The target is an iron-only hydrogenase system regulator from Bacillota.

Target sequence: MAQGIFVVGILVDDRANHGPEVQSVLTRFGSTILSRNGIPDPTRSRGIITVTMQSEREDSEKLAAELQGIEGVRARVIHLGDALN

Starting nanobody, numbered sequentially along the chain: QVQLVESGGGSVQAGGSLRLSCAASGSVSSIHYMAWFRQAPGKGREGVAVIFRSGAHRDAVKGRFTISQDNAKNTLYLQMNSLKPEDTAMYYCAAVKESGEYSLDLDESEFDYWGQGTQVTVSS

This is the structural model for those sequences.
């Protein structure tokens, strides 16, 4: 498959306990990640992470599967288009 | 449109195994990923496992159930080992169509197509 651009939105409940595992997963996919941005949500004790990837679609699927295997983590992936020129 | 037909359910004693199948037909190229759900009597539907066509997957029931697929046959499987009476439920195959976005939350509201279900009964 051709490479694409994917945006991954991640919600991390109980971020003190689950955040480190999420960061470990993101580090393993680091070669595909163009940027990541995190914002705390102190009203719900959670983290909000946005990741932009340039990868095969399969990599975005693997990332989503690994993230959502972590307790208290939800993720949604949006395919924005083909890889940047 | 996509049709999903489950099979392989039945009665088994605790400790036993079953393999469920789900045959997909119709516009199968429009399917992005598939899942198994189950519904015990008096309970809501809960997600069991999900798999992408690529093979990336999220298995659920504490390492006892394994989702797999045969893309050439458009068939989804659920291998169920070390079955317990608590696994007694109607098991449903479900699928999500391609849309440019996705989530693996195993939320039944995200799934576009559903099979009729196959009953699994585990006796002690």

All structures and outcomes here are computed, and none has been measured in an experiment.

## Mutant 1: S54Y

The binder's Ser54, in CDR2, rests against target Glu58 and hydrogen-bonds to Glu61. With tyrosine, predicted affinity decreases sharply. No reliable binding mode emerges, perhaps because the ring crowds a spot suited to a small hydroxyl.

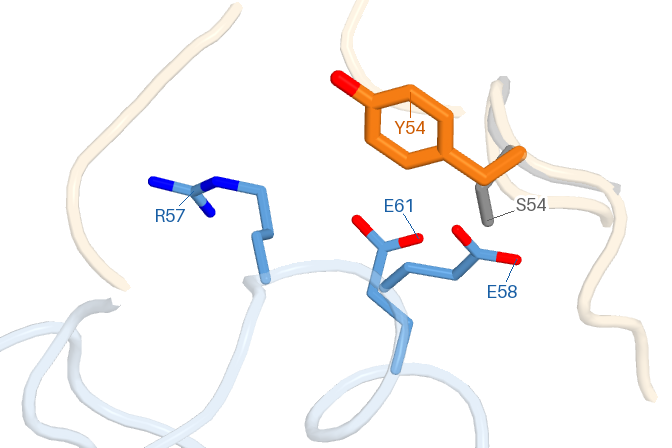
S54Y near Arg57, Glu58 and Glu61, with the old side chain gray, the new one orange and target residues blue. Dashes in these pictures mark polar contacts in a single prediction; the text goes by what most predictions agree on, which may be fewer bonds.

## Mutant 2: L104Y

In CDR3, Leu104 lies against target Ala65, and its backbone hydrogen-bonds to Gln68. Tyrosine brings a large predicted loss. The complex becomes uncertain, suggesting limited room against this helix.

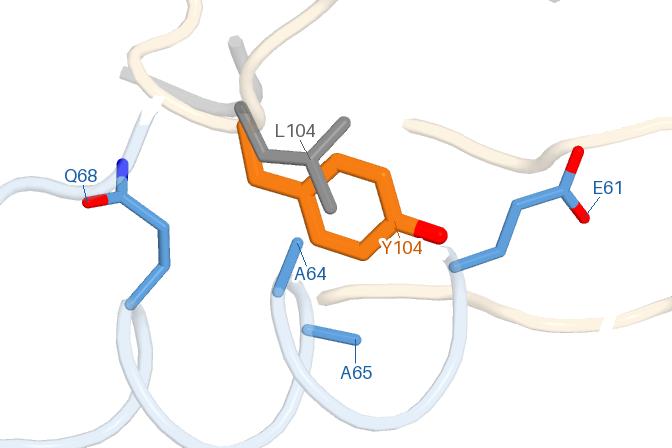
L104Y beside target Ala64, Ala65 and Gln68.

## Mutant 3: E98P+E101I+S103F

These CDR3 replacements affect Glu98, salt-bridged to target Arg57, and Glu101 and Ser103, which touch target Ile78 and Arg76 respectively. Predicted affinity decreases steeply. The binder has no dependable placement; lost charge, a constrained backbone or added bulk could each contribute.

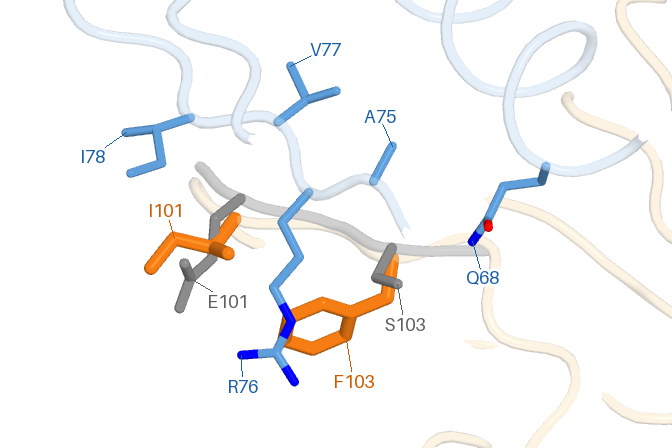
S103F and E101I near target Arg76, Val77 and Ile78.

## Mutant 4: G100N

Gly100 in CDR3 makes a backbone-to-backbone hydrogen bond with target His79. Asparagine leaves predicted affinity essentially unchanged, and the starting design stays. The bond persists, as expected of a contact that needs no side chain.

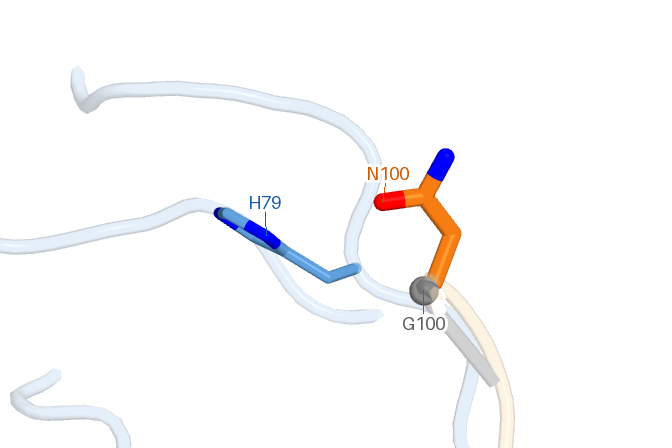
G100N beside target His79.

## Mutant 5: H32R+Y102W+D107S

His32 in CDR1 hydrogen-bonds to target Glu61. In CDR3, Tyr102 touches target Glu61 and Val77, hydrogen-bonds to Ser60 and the backbone of Ser60 and Glu61, and pairs backbones with Val77, while Asp107 has no lasting contact. The result is a large predicted loss. No convincing complex forms, possibly because arginine or tryptophan is too big.

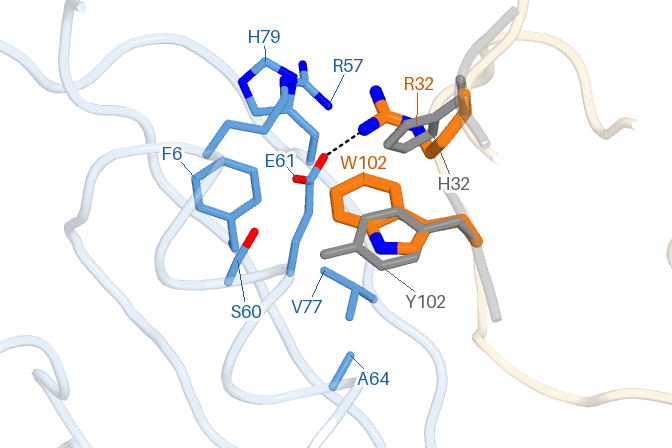
Y102W and H32R near target Arg57, Ser60, Glu61 and Val77.

## Mutant 6: S54P+Y102V+D105E

Binder Ser54 and Tyr102 both contact target Glu61, and Asp105 in CDR3 hydrogen-bonds to target Gln68. Predicted affinity decreases greatly. The binding mode is unresolved; losing the serine hydroxyl and the aromatic ring may matter, but the replacements cannot be separated.

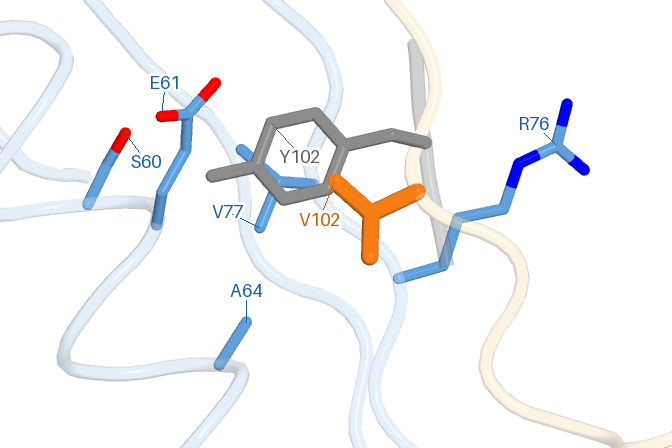
Y102V near target Ser60, Glu61 and Val77.

## Mutant 7: R58Y+E110D

Arg58 in CDR2 leans on target Gln68 and hydrogen-bonds to its backbone, while Glu110 in CDR3 forms a salt bridge with target Arg76. Predicted affinity increases, making this the best design so far. Tyr58 covers Gln68 and Gly69, Asp110 keeps the salt bridge, and binder Asp105 loses its bond to Gln68. A flat ring may suit the surface a glycine leaves exposed, though either replacement could be responsible.

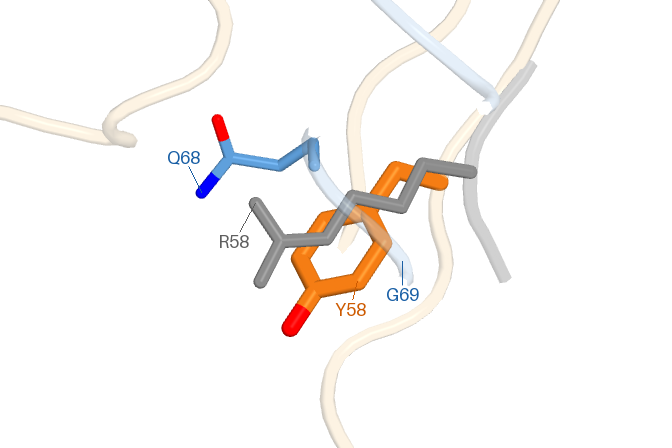
R58Y beside target Gln68 and Gly69.

## Mutant 8: F52W

Phe52 in CDR2 sits against target Glu61. Relative to mutant 7, tryptophan causes a large predicted loss. The binder cannot be placed with confidence, so the larger ring may not fit against the helix.

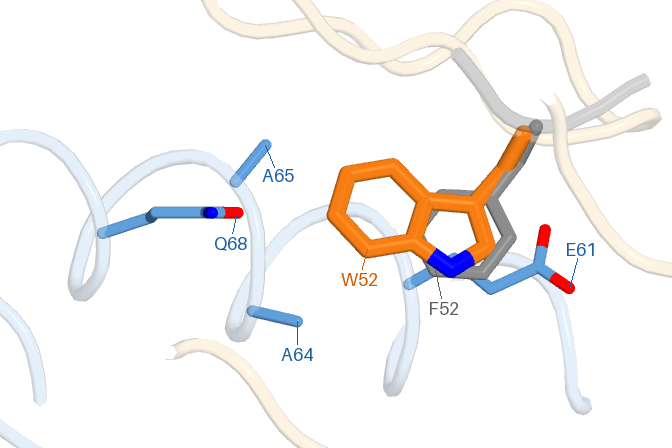
F52W near target Glu61, Ala64 and Ala65.

## Mutant 9: A56L

Ala56 in CDR2 touches target Glu61 and Lys62. With leucine, predicted affinity decreases. The same partners remain, so the contacts offer no clear explanation, although extra hydrophobic bulk may sit poorly between charged residues.

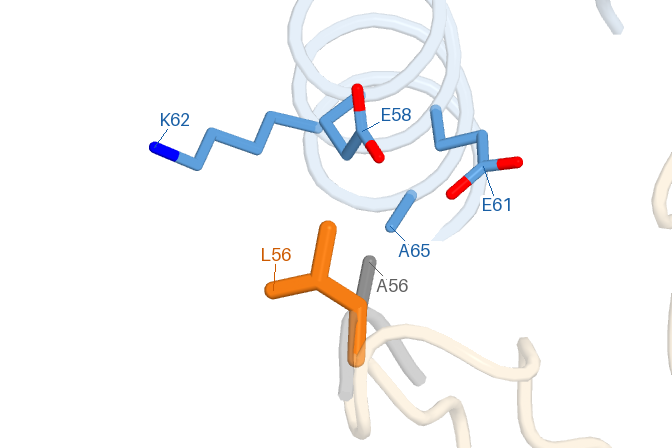
A56L beside target Glu61 and Lys62.

## Mutant 10: F52S+E101G

Binder Phe52 meets target Glu61, and in the starting model binder Glu101 meets target Ile78. Shrinking both gives a severe predicted loss. No reliable complex remains, plausibly because packing is stripped from both the helix and the strand.

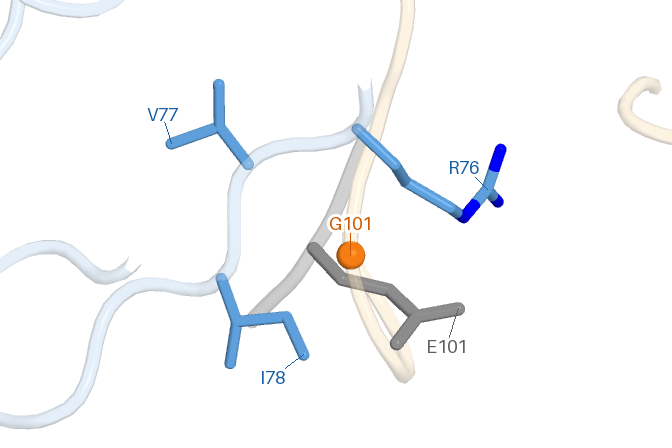
E101G near target Arg76, Val77 and Ile78.

## Mutant 11: E98W+Y102A

Binder Glu98 supplies the salt bridge to target Arg57, and Tyr102 contacts target Ser60, Glu61 and Val77. Predicted affinity decreases. Trp98 lies against Arg57 without charge pairing, and Ala102 keeps only the backbone bond to Val77. A new hydrogen bond from the binder's Lys62 to the backbone of target Gly69 apparently fails to compensate.

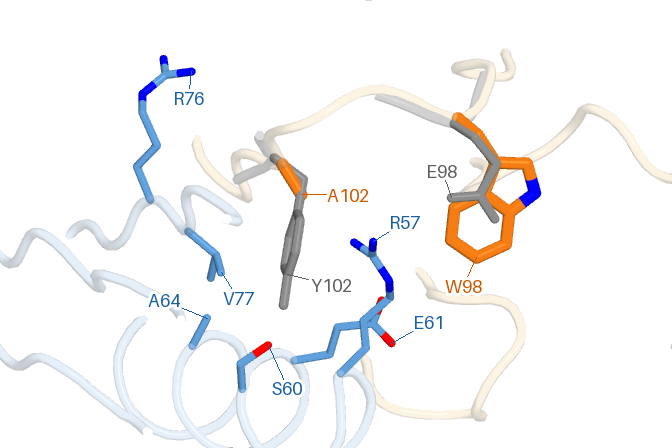
Y102A and E98W near target Arg57, Ser60, Glu61 and Val77.

## Mutant 12: Y102I+S103Y

Binder Tyr102 lies between target Glu61 and Val77, and neighboring Ser103 touches and hydrogen-bonds to target Arg76. The pair of replacements yields a large predicted loss. The arrangement is uncertain: branched isoleucine may stand in poorly for a ring, or tyrosine may crowd Arg76.

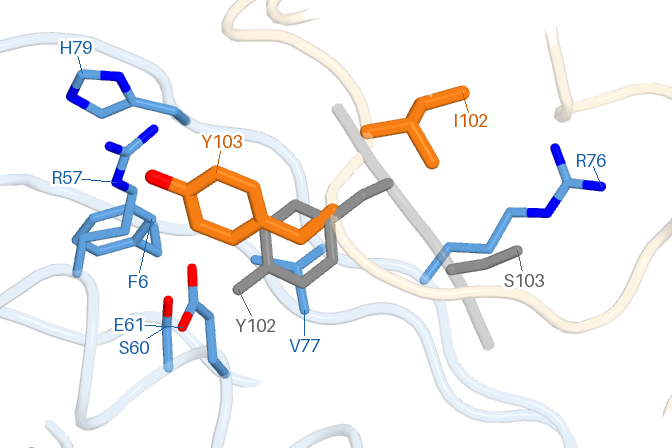
Y102I and S103Y near target Glu61, Arg76 and Val77.

## Mutant 13: Y102S

Serine keeps a hydroxyl but drops the ring that binder Tyr102 sets against target Glu61 and Val77. Predicted affinity decreases sharply. No trustworthy binding mode is found, which points to the ring's importance. Why the alanine-containing mutant 11 suffers less is unclear.

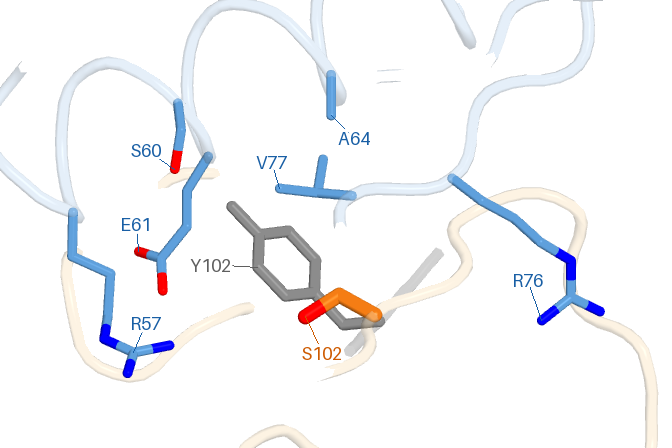
Y102S near target Ser60, Glu61 and Val77.

## Mutant 14: Y102F

Phenylalanine keeps the ring but drops the hydroxyl of binder Tyr102, which hydrogen-bonds to target Ser60 and the Glu61 backbone. This is a predicted gain over mutant 7 and becomes the best design so far. Phe102 touches Glu61, Val77 and now Ala64, and retains the backbone bond to Val77. The hydroxyl's bonds probably do not repay the cost of taking it out of water.

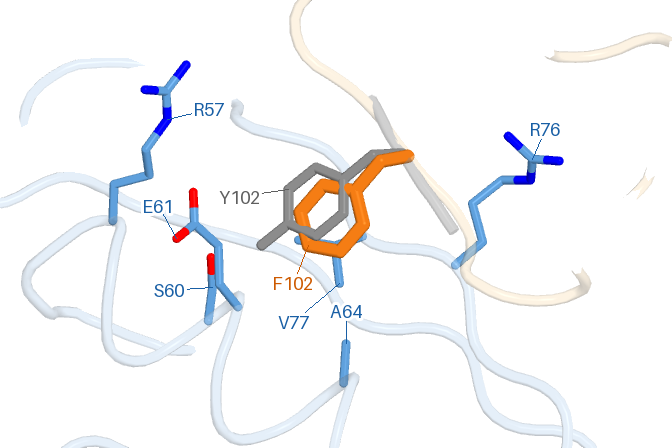
Y102F among target Ser60, Glu61, Ala64 and Val77.

## Mutant 15: L104P

Binder Leu104 now rests on target Ala64, Ala65 and Gln68, with its backbone bonded to Gln68. Proline produces a large predicted loss against mutant 14. That bond and the Ala65 contact disappear, binder His32 leaves target Arg57, and Phe102 leaves Ala64. Binder Ser103 gains a hydrogen bond to the backbone of target Ala75, and Asp110 salt-bridges to Arg76. Proline, which is rigid and lacks a backbone NH, may seat the loop poorly in this sequence.

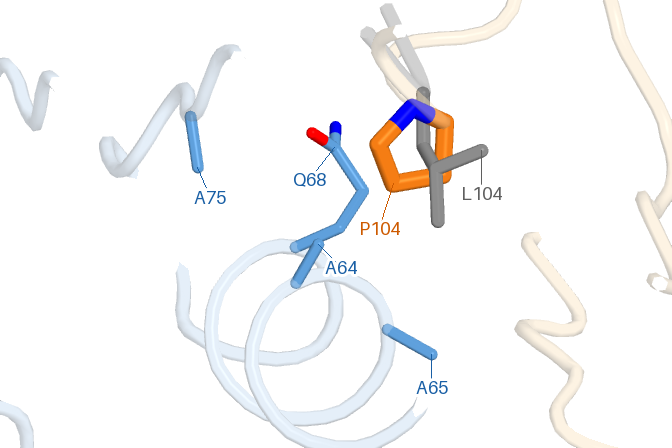
L104P near target Ala64, Ala65, Gln68 and Ala75.

## Mutant 16: H32S+G100D+L104P

Binder His32 touches target Arg57 and hydrogen-bonds to Glu61, Gly100 pairs backbones with His79, and Leu104 covers Ala64, Ala65 and Gln68. Predicted affinity increases over mutant 14, and all three replacements enter the best design so far.

Ser32 hydrogen-bonds to Arg57, Asp100 keeps the His79 bond, and Pro104 retains leucine's packing partners, including Ala65, without its backbone bond. Binder Phe102 trades target Ala64 for Phe6 and Arg57, while Glu101 moves from Ile78 to Arg76. Since proline alone is unfavorable, Ser32, Asp100 or both probably let the loop settle differently.

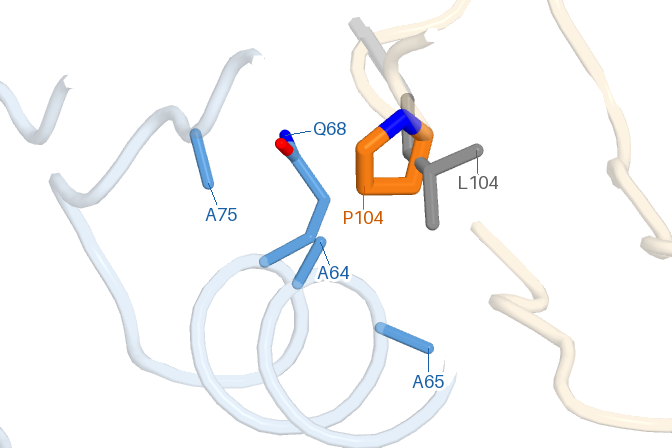
L104P near target Ala64, Ala65 and Gln68.

## Mutant 17: Y58T

Binder Tyr58 spans target Gln68 and Gly69. Threonine gives a predicted loss relative to mutant 16. It reaches only Gln68; binder Phe102 also loses target Phe6, and Asp105 loses a salt bridge to Arg76. New contacts form from the binder's Ser54 backbone to target Glu61 and from Asp105 to Arg74. The broad ring likely helps steady this edge of the interface.

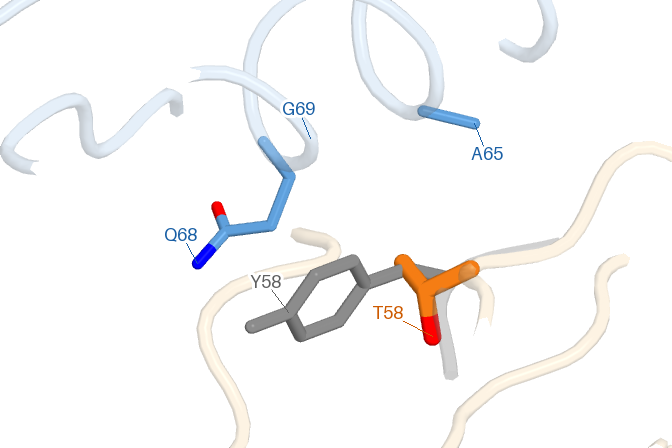
Y58T beside target Gln68 and Gly69.

## Mutant 18: S32K+F52S+E101D

Binder Ser32 hydrogen-bonds to target Arg57, Phe52 rests on Glu61, and Glu101 lies along Arg76 in a salt bridge. Predicted affinity decreases heavily. The complex is poorly defined, and repulsion between lysine and Arg57, the missing ring or the shorter acid could each play a part.

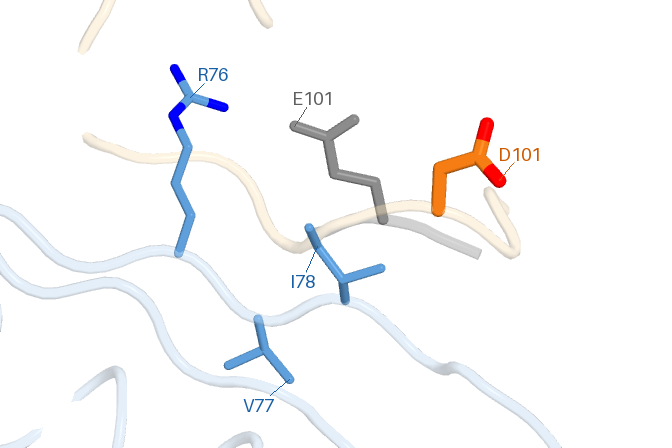
E101D near target Arg76, Val77 and Ile78.

## What the predictions favor

The best design overall is mutant 16, a large predicted gain over the start, with a confidently modelled interface. It carries H32S+R58Y+G100D+Y102F+L104P+E110D.

Final sequence: QVQLVESGGGSVQAGGSLRLSCAASGSVSSISYMAWFRQAPGKGREGVAVIFRSGAHYDAVKGRFTISQDNAKNTLYLQMNSLKPEDTAMYYCAAVKESDEFSPDLDESDFDYWGQGTQVTVSS

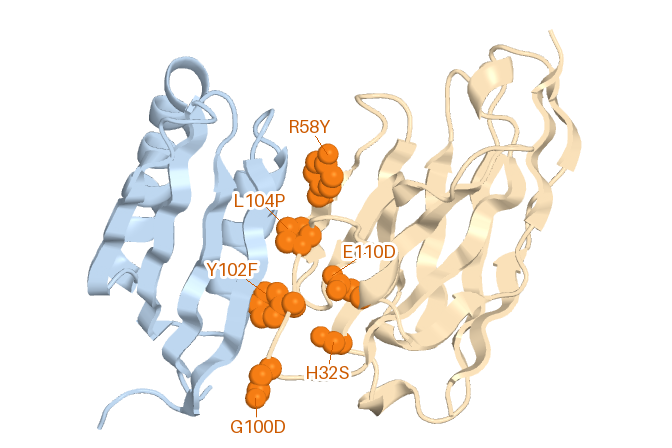
The final complex, with the target pale blue, the binder pale orange and side chains that differ from the start as orange spheres.

The predictions favor a binder that spans the target's helix from Arg57 to Gly69 and the neighboring strand from Ala75 to His79. At the center, binder position 102 does best as phenylalanine, nestled among target Phe6, Arg57, Ser60, Glu61 and Val77. The backbones of binder residues 100 and 102 hydrogen-bond to the strand.

Along the helix, the favored binder side chains are phenylalanine at 52, small residues at 54 and 56, and tyrosine at 58. The target's arginines suit acidic and small polar partners: binder Glu98 and Ser32 meet Arg57, while Glu101, Asp105, Asp110 and Ser103 surround Arg76.

The models argue against enlarging binder positions 52, 54, 56 or 104, shrinking 58, or giving up the ring at 102. Proline at 104 is favored only in the company of Ser32 and Asp100, so a replacement is best judged together with the sequence around it.